Student: What is the target, and where does the binder sit?

Tutor: It is a DUF4279 domain-containing protein from Paenibacillaceae. The site combines strands bearing aromatic and acidic side chains with a lysine-rich loop. Every structure and every effect on binding discussed here is computed, not measured.

Student: The target sequence is: MIEFDIYGDDFNPQIITDQLNIQPHTSWRKGDSVEGKPIVRKKSCWSFSTGYQESLDINDQLSEIIERFQGESEKLIELKKAHNLEILVSIVINIEENQKPAMNFNKEAISFIHQIGAEVDIDLYIYS

The starting minibinder, 91 residues long, is: GPLIRDEHLGERDVRTEMNIENPSDEVLEILKNLDEDPEDIAKRLAKAVSNEAIKKTIEDIIEDIENYGPQAYIEAERVGDDVILTIDLYL

Modelled complex:
Amino acid sequence: MIEFDIYGDDFNPQIITDQLNIQPHTSWRKGDSVEGKPIVRKKSCWSFSTGYQESLDINDQLSEIIERFQGESEKLIELKKAHNLEILVSIVINIEENQKPAMNFNKEAISFIHQIGAEVDIDLYIYS
Amino acid sequence: GPLIRDEHLGERDVRTEMNIENPSDEVLEILKNLDEDPEDIAKRLAKAVSNEAIKKTIEDIIEDIENYGPQAYIEAERVGDDVILTIDLYL
Repeated sequence: MIEFDIYGDDFNPQIITDQLNIQPHTSWRKGDSVEGKPIVRKKSCWSFSTGYQESLDINDQLSEIIERFQGESEKLIELKKAHNLEILVSIVINIEENQKPAMNFNKEAISFIHQIGAEVDIDLYIYS
Repeated sequence: GPLIRDEHLGERDVRTEMNIENPSDEVLEILKNLDEDPEDIAKRLAKAVSNEAIKKTIEDIIEDIENYGPQAYIEAERVGDDVILTIDLYL
């Protein structure tokens, strides 16, 4: 699964939805409660997810993210600057039966991530 | 079951579940008051736990709290002679 996360201190996530014309998978605002916990969010977040897919190559889902967001790169840069936001490409990998995917980044992916000033995080979960 | 199990909760939220087998009286005493600062609780647990894999897992969680500043939430449940320790990290 790959998540495209836009976060910052306090902003209305609807601004991202309206500017990009892309519905998030989930969003919250600073001060929102975490369900069932005595915790409130300290930051605002807008998140788009590919969902969990069976794949042996991260580029299968990373290309889906690039196709969805690459056309909006100028708006993403403007939103990031205007609201002091950070952008994270989170790659969540659930390994079952010792099967791991290819985890290489091609030039197109590196160029896009760099252009929008995003970081990459890789979360690896091993289930036996 | 596995001694340590991680779960992605969504976005940047993570759950770590740890099975502390036959916990010491020191570990049980720490777990009686989970309303305190989660980082301080985690530091005390890391010192008290004898299992090296669980100790290292708790130390890695403490390092994440210090470096990236997620909020932590700690739960514990007694299951037979063991304790299931759960630490959630929320952005």

What happens when the binder takes p.Arg12Phe with p.Tyr73Asn?

Tutor: The binder's loop residue Arg12 rests against target Leu88, and its Tyr73, in strand 3, lies on target Lys37, Pro38 and Ile39. The calculation disfavors this mutant. It yields no reliable pose, so there are no new contacts to interpret, and neither swap can be blamed alone.

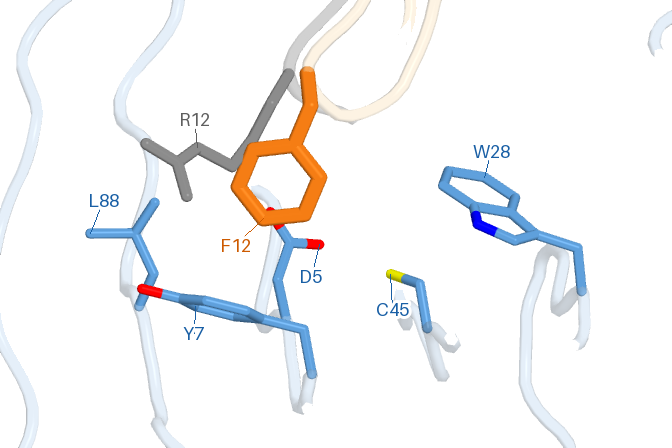
The p.Arg12Phe swap near target Tyr7, Trp28 and Leu88, with the old side chain gray, the new one orange and target residues blue. Here and below, any dashes link polar atoms that lie close in one sampled model; the text follows the consensus of the predictions, so the two can differ.

Student: How about p.Tyr73Glu by itself?

Tutor: This puts an acid in place of the ring covering target Lys37, Pro38 and Ile39. It is disfavored, and the binder cannot be placed with confidence. Lost packing may matter in this background, but that is uncertain. The starting design remains the parent sequence, meaning the best so far, on which each mutant is built.

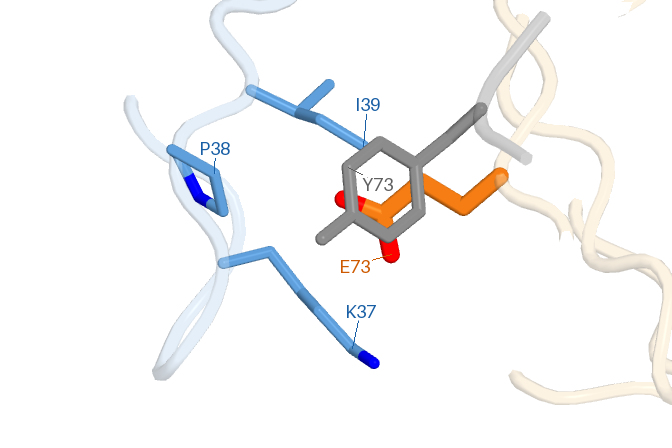
The p.Tyr73Glu swap beside target Lys37, Pro38 and Ile39.

Student: What about p.Glu7Gln with p.Asp88Ala?

Tutor: Binder Glu7, in strand 1, only grazes target Tyr125 and Tyr127, while binder Asp88, in strand 4, forms a salt bridge with target Lys37. The pair is disfavored by the calculation, with no dependable pose. Removing the bridge is a plausible cause, though the swaps are not separated.

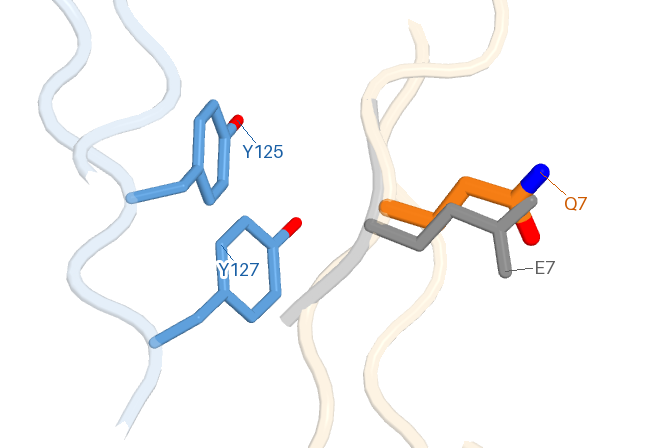
The p.Glu7Gln swap near target Tyr125 and Tyr127.

Student: And p.Glu11Gly with p.Leu91Gln?

Tutor: The binder's loop residue Glu11 touches target Thr26, Trp28 and Ser47 and makes a backbone hydrogen bond to target Glu3, bringing two negative charges close. Leu91, at the binder's end, contacts target Tyr7 and Lys43, with a backbone hydrogen bond to target Arg41.

This mutant is favored and becomes the parent sequence. Gly11 hardly meets the target, Gln91 bonds backbone to backbone with target Lys42, and binder Arg12 gains target Tyr7. Binder His8 loses its packing on target Tyr125, and binder Glu75 its bridge to target Lys37. Relief of charge repulsion may outweigh those losses, but either swap could contribute.

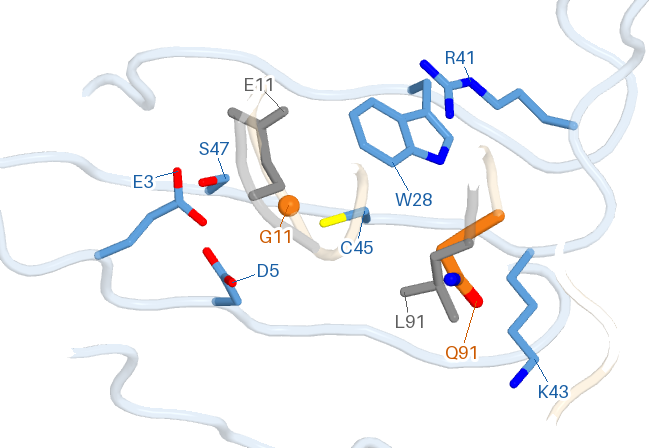
The p.Glu11Gly and p.Leu91Gln swaps among target Glu3, Trp28, Arg41 and Lys43.

Student: What comes of p.Asp13Leu with p.Gln71Glu?

Tutor: Binder Asp13, in strand 2, leans on target Trp28 and pairs with target Arg41. Binder Gln71, in strand 3, touches target Ile39 and Lys42 and hydrogen-bonds to the backbone of target Val40. The calculation is about indifferent, so the parent sequence stays.

The pose shifts: Leu13 has no lasting contact, and Glu71 keeps only target Lys42. New backbone hydrogen bonds from binder strand 1 to target Tyr52 and Tyr127 may compensate.

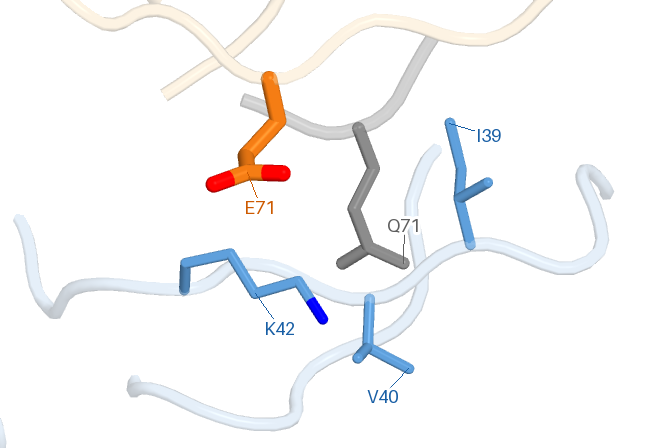
The p.Gln71Glu swap beside target Ile39, Val40 and Lys42.

Student: How does p.His8Asn with p.Gln71Phe fare?

Tutor: Binder His8, in strand 1, sits against target Met1 and Val92 and hydrogen-bonds to target Asp123, while Gln71 holds the target loop around Val40. The mutant is disfavored, and its placement is uncertain. Asparagine offers less surface than histidine, and phenylalanine cannot replace glutamine's side-chain hydrogen bond, so either might be costly.

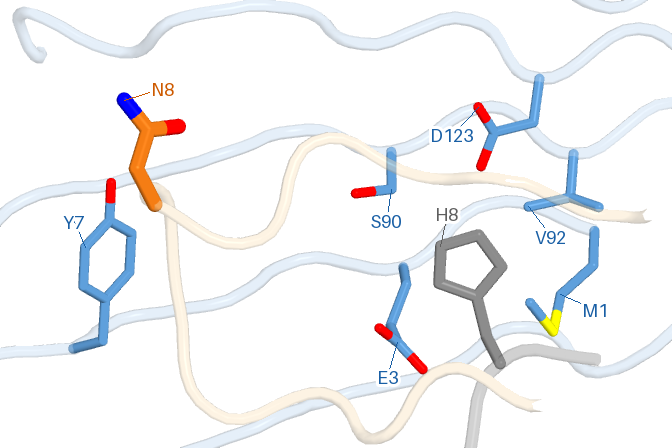
The p.His8Asn swap, overlaid on the parent's pose, near target Met1, Val92 and Asp123.

Student: What does p.Gly11Val do?

Tutor: Binder Gly11 just brushes target Glu3, Asp5, Trp28 and Ser47. The result is roughly a tie, and glycine stays. Valine packs against target Trp28 and Cys45 and makes a backbone hydrogen bond to target Glu3, while strand 1 gains contacts with target Tyr125 and Tyr127. Since valine is tolerated, avoiding negative charge here may matter more than being tiny.

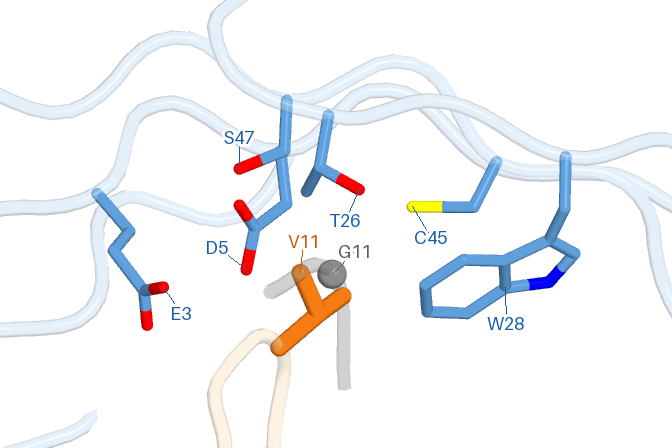
The p.Gly11Val swap near target Glu3, Trp28 and Cys45.

Student: And p.Asp6Lys?

Tutor: Binder Asp6, in strand 1, lies against target Tyr125. The calculation strongly favors this swap, and it enters the parent sequence. Lys6 keeps that packing and adds a backbone hydrogen bond to target Tyr127. Binder His8 now packs against and hydrogen-bonds to target Tyr125, with a backbone hydrogen bond to target Tyr52.

Lysine's long, positively charged side chain probably suits an aromatic neighbor better than a short acid does. Similar backbone bonds appear in the tied mutants, so they alone are unlikely to explain the gain.

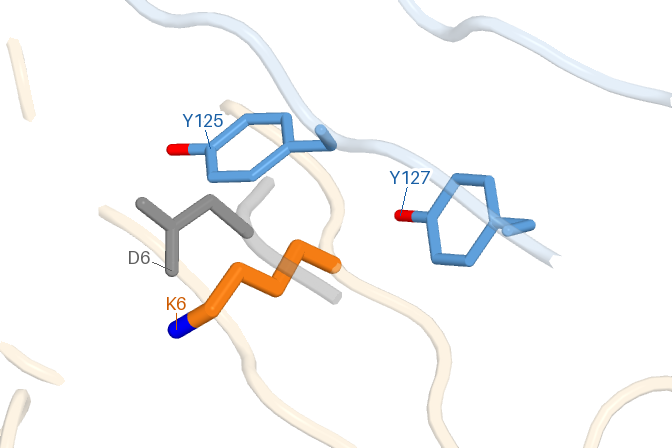
The p.Asp6Lys swap beside target Tyr125 and Tyr127.

Student: What about p.Lys6Leu with p.Asp13Tyr?

Tutor: Binder Lys6 engages target Tyr125 and Tyr127, and binder Asp13 touches target Trp28 and bridges to target Arg41. This combination is strongly disfavored. Leu6 retains the packing but loses the backbone bond, Tyr13 makes only glancing contacts, and binder His8 lets go of target Asp123 and Tyr125. An earlier mutant gives up the Asp13 bridge without clear cost, so the loss of lysine or the bulk of tyrosine seems the likelier cause.

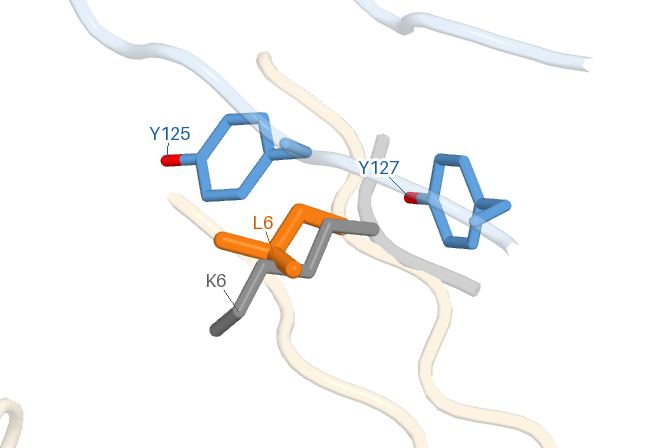
The p.Lys6Leu swap beside target Tyr125 and Tyr127.

Student: How does p.Tyr73Asp compare?

Tutor: Binder Tyr73 now rests on target Lys37 and Pro38. The swap is neither favored nor disfavored, and tyrosine is kept. Asp73 and binder Glu75 both form salt bridges with target Lys37, while binder Tyr90 loses its hydrogen bond to it. Charge pairing may offset the missing ring. The contacts do not explain why glutamate fares worse here, though it is set in a different parent sequence.

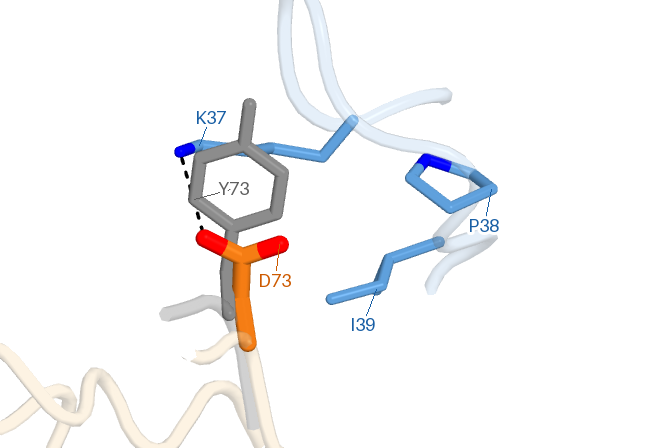
The p.Tyr73Asp swap near target Lys37, Pro38 and Ile39.

Student: What happens with p.His8Tyr?

Tutor: Binder His8 nestles among target Met1, Val92, Asp123 and Tyr125, with hydrogen bonds to target Tyr52 and Tyr125. Tyrosine is disfavored by the calculation. It keeps much of the packing and the Tyr125 bond, but loses the Asp123 contact and the backbone bond to Tyr52. Binder Gly10 also loses its backbone bond to target Glu3, suggesting that the larger ring nudges the strand out of place.

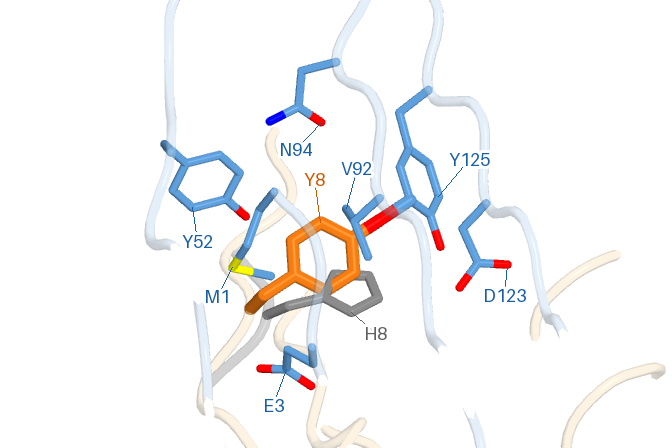
The p.His8Tyr swap among target Met1, Tyr52, Val92 and Tyr125.

Student: And p.Ile4Tyr with p.Arg12Gly?

Tutor: Binder Ile4, in strand 1, scarcely reaches target Tyr127. Binder Arg12 contacts target Tyr7 and Leu88, bridges to target Asp121, and makes backbone hydrogen bonds to target Glu3 and Tyr7.

The calculation favors the pair, and both join the parent sequence. Tyr4 packs against target Tyr127, Gly12 keeps the backbone bonds, and binder Arg5 gains a salt bridge with target Glu96. Aromatic packing may supply the gain while arginine's side chain is dispensable, but neither swap is isolated.

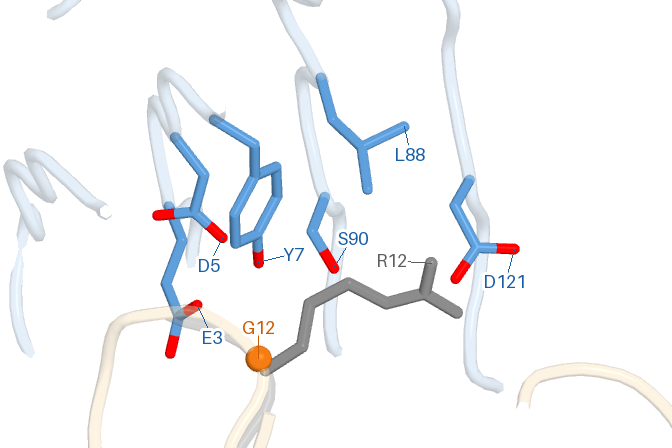
The p.Arg12Gly swap near target Glu3, Tyr7, Leu88 and Asp121.

Student: What follows from p.Gly12Tyr with p.Asp13Tyr?

Tutor: Binder Gly12 has those backbone bonds to target Glu3 and Tyr7, and binder Asp13 pairs with target Arg41. The mutant is disfavored by a wide margin. Tyr12 finds no stable contact, Tyr13 merely skims target Lys37 and Arg41, and binder Gly11 loses its backbone bond to target Tyr7. Binder Arg5 also leaves target Glu96 and Tyr127. Adjacent bulky rings probably keep this stretch from lying close.

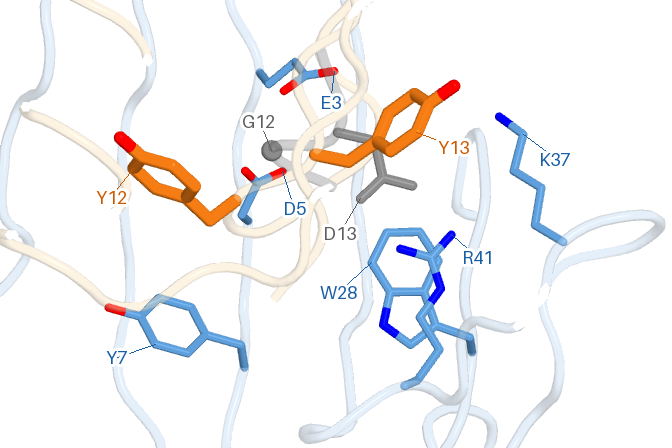
The p.Gly12Tyr and p.Asp13Tyr swaps near target Glu3, Tyr7, Lys37 and Arg41.

Student: How about p.Pro2Leu with p.His8Tyr?

Tutor: Pro2, in the binder's opening loop, touches target Tyr127, and His8 occupies its niche by target Val92 and Tyr125. The calculation strongly disfavors this mutant. Leu2 keeps proline's contact, but Tyr8 leaves target Tyr125 and hydrogen-bonds to target Glu3, which loses its bonds to the backbone of binder Gly10 and Gly12. Tyrosine at position 8 is already disfavored alone and likely contributes, while leucine's share is unclear.

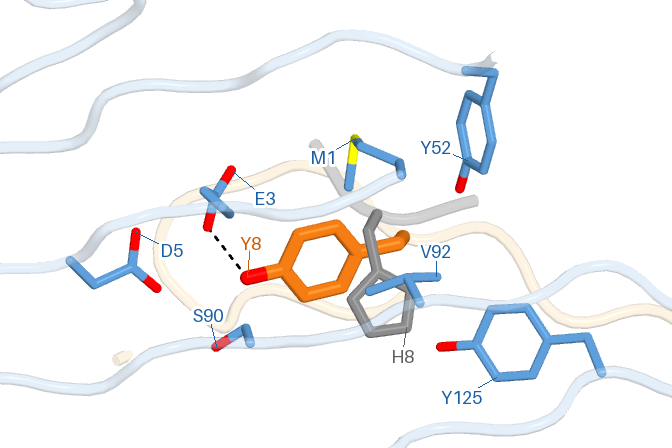
The p.His8Tyr swap among target Met1, Glu3, Val92 and Tyr125.

Student: What does p.Glu7Gln with p.Gln71Asp give?

Tutor: Binder Glu7 lightly touches target Tyr52, while binder Gln71 contacts target Ile39, Lys42 and the Val40 backbone. The mutant comes out about level and is not carried forward. Gln7 remains peripheral. Asp71 keeps target Ile39 and trades the hydrogen bond for a salt bridge with target Lys42, which also gains a backbone bond from binder Gly69. That looks like an even exchange.

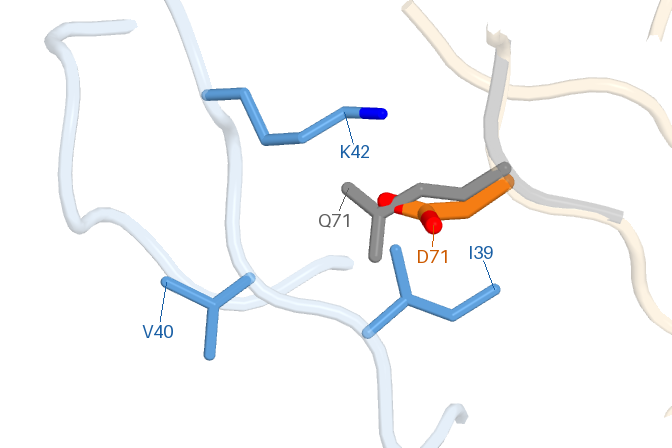
The p.Gln71Asp swap beside target Ile39, Val40 and Lys42.

Student: And p.Leu9Asn with p.Gly10Met?

Tutor: In binder strand 1, Leu9 grazes target Glu3 and Gly10 makes a backbone hydrogen bond to it. These swaps are heavily disfavored together. Asn9 stays marginal, while Met10 keeps the bond and adds packing against target His25, Thr26 and Ser49. However, binder Gly12 loses its bonds to target Glu3 and Tyr7, and binder His8 loses target Met1. Making room for methionine may displace its neighbors, though asparagine could also weaken the strand.

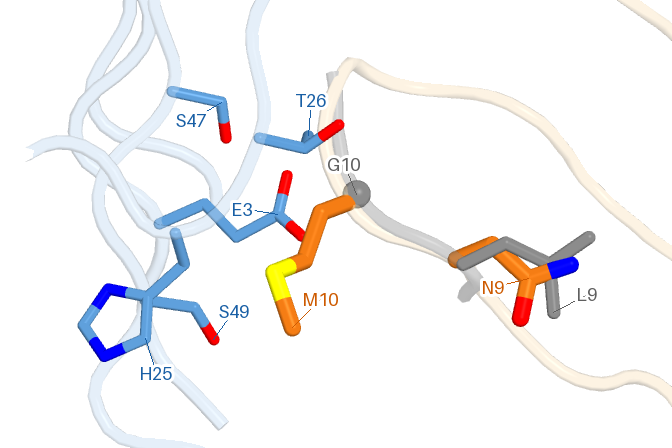
The p.Gly10Met and p.Leu9Asn swaps near target Glu3, His25, Thr26 and Ser49.

Student: Which design ranks highest overall?

Tutor: The one carrying p.Ile4Tyr, p.Asp6Lys, p.Glu11Gly, p.Arg12Gly and p.Leu91Gln. It is strongly favored over the start, and its interface is predicted with confidence. Its sequence is: GPLYRKEHLGGGDVRTEMNIENPSDEVLEILKNLDEDPEDIAKRLAKAVSNEAIKKTIEDIIEDIENYGPQAYIEAERVGDDVILTIDLYQ

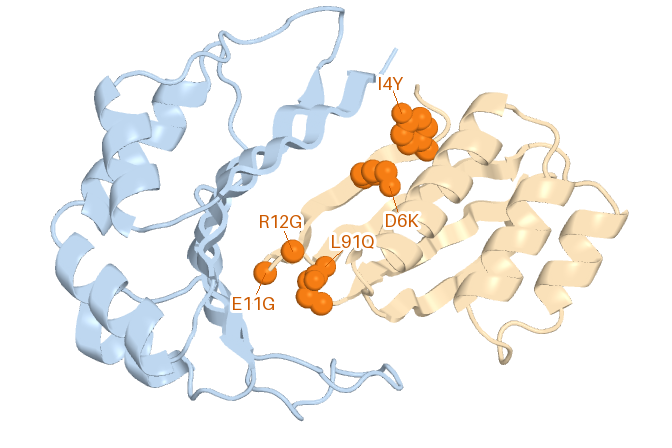
The whole final complex, with the target pale blue, the binder pale orange and side chains that differ from the start as orange spheres.

Student: So what does this target want from a binder?

Tutor: The predictions favor a first strand fitted against target Tyr125 and Tyr127. Lysine at binder position 6 has the clearest support, histidine is preferred to tyrosine at 8, and an aromatic ring at 4 may help. Binder positions 10 to 12 work through backbone hydrogen bonds around target Glu3 and Tyr7, where glycine suits them, although 11 tolerates valine.

At the target's basic loop, the favored design pairs its Asp13 with target Arg41 and its Asp88 with target Lys37, adding packing from its Tyr73 and Tyr90 and hydrogen bonds from its Gln71 and Gln91. Extra acids at 71 or 73 bring no predicted gain. The calculations also argue against an acid at 6 or 11, removal of Asp88, methionine at 10 and aromatic rings at 12 or 13, though all of these except position 6 rest on paired swaps.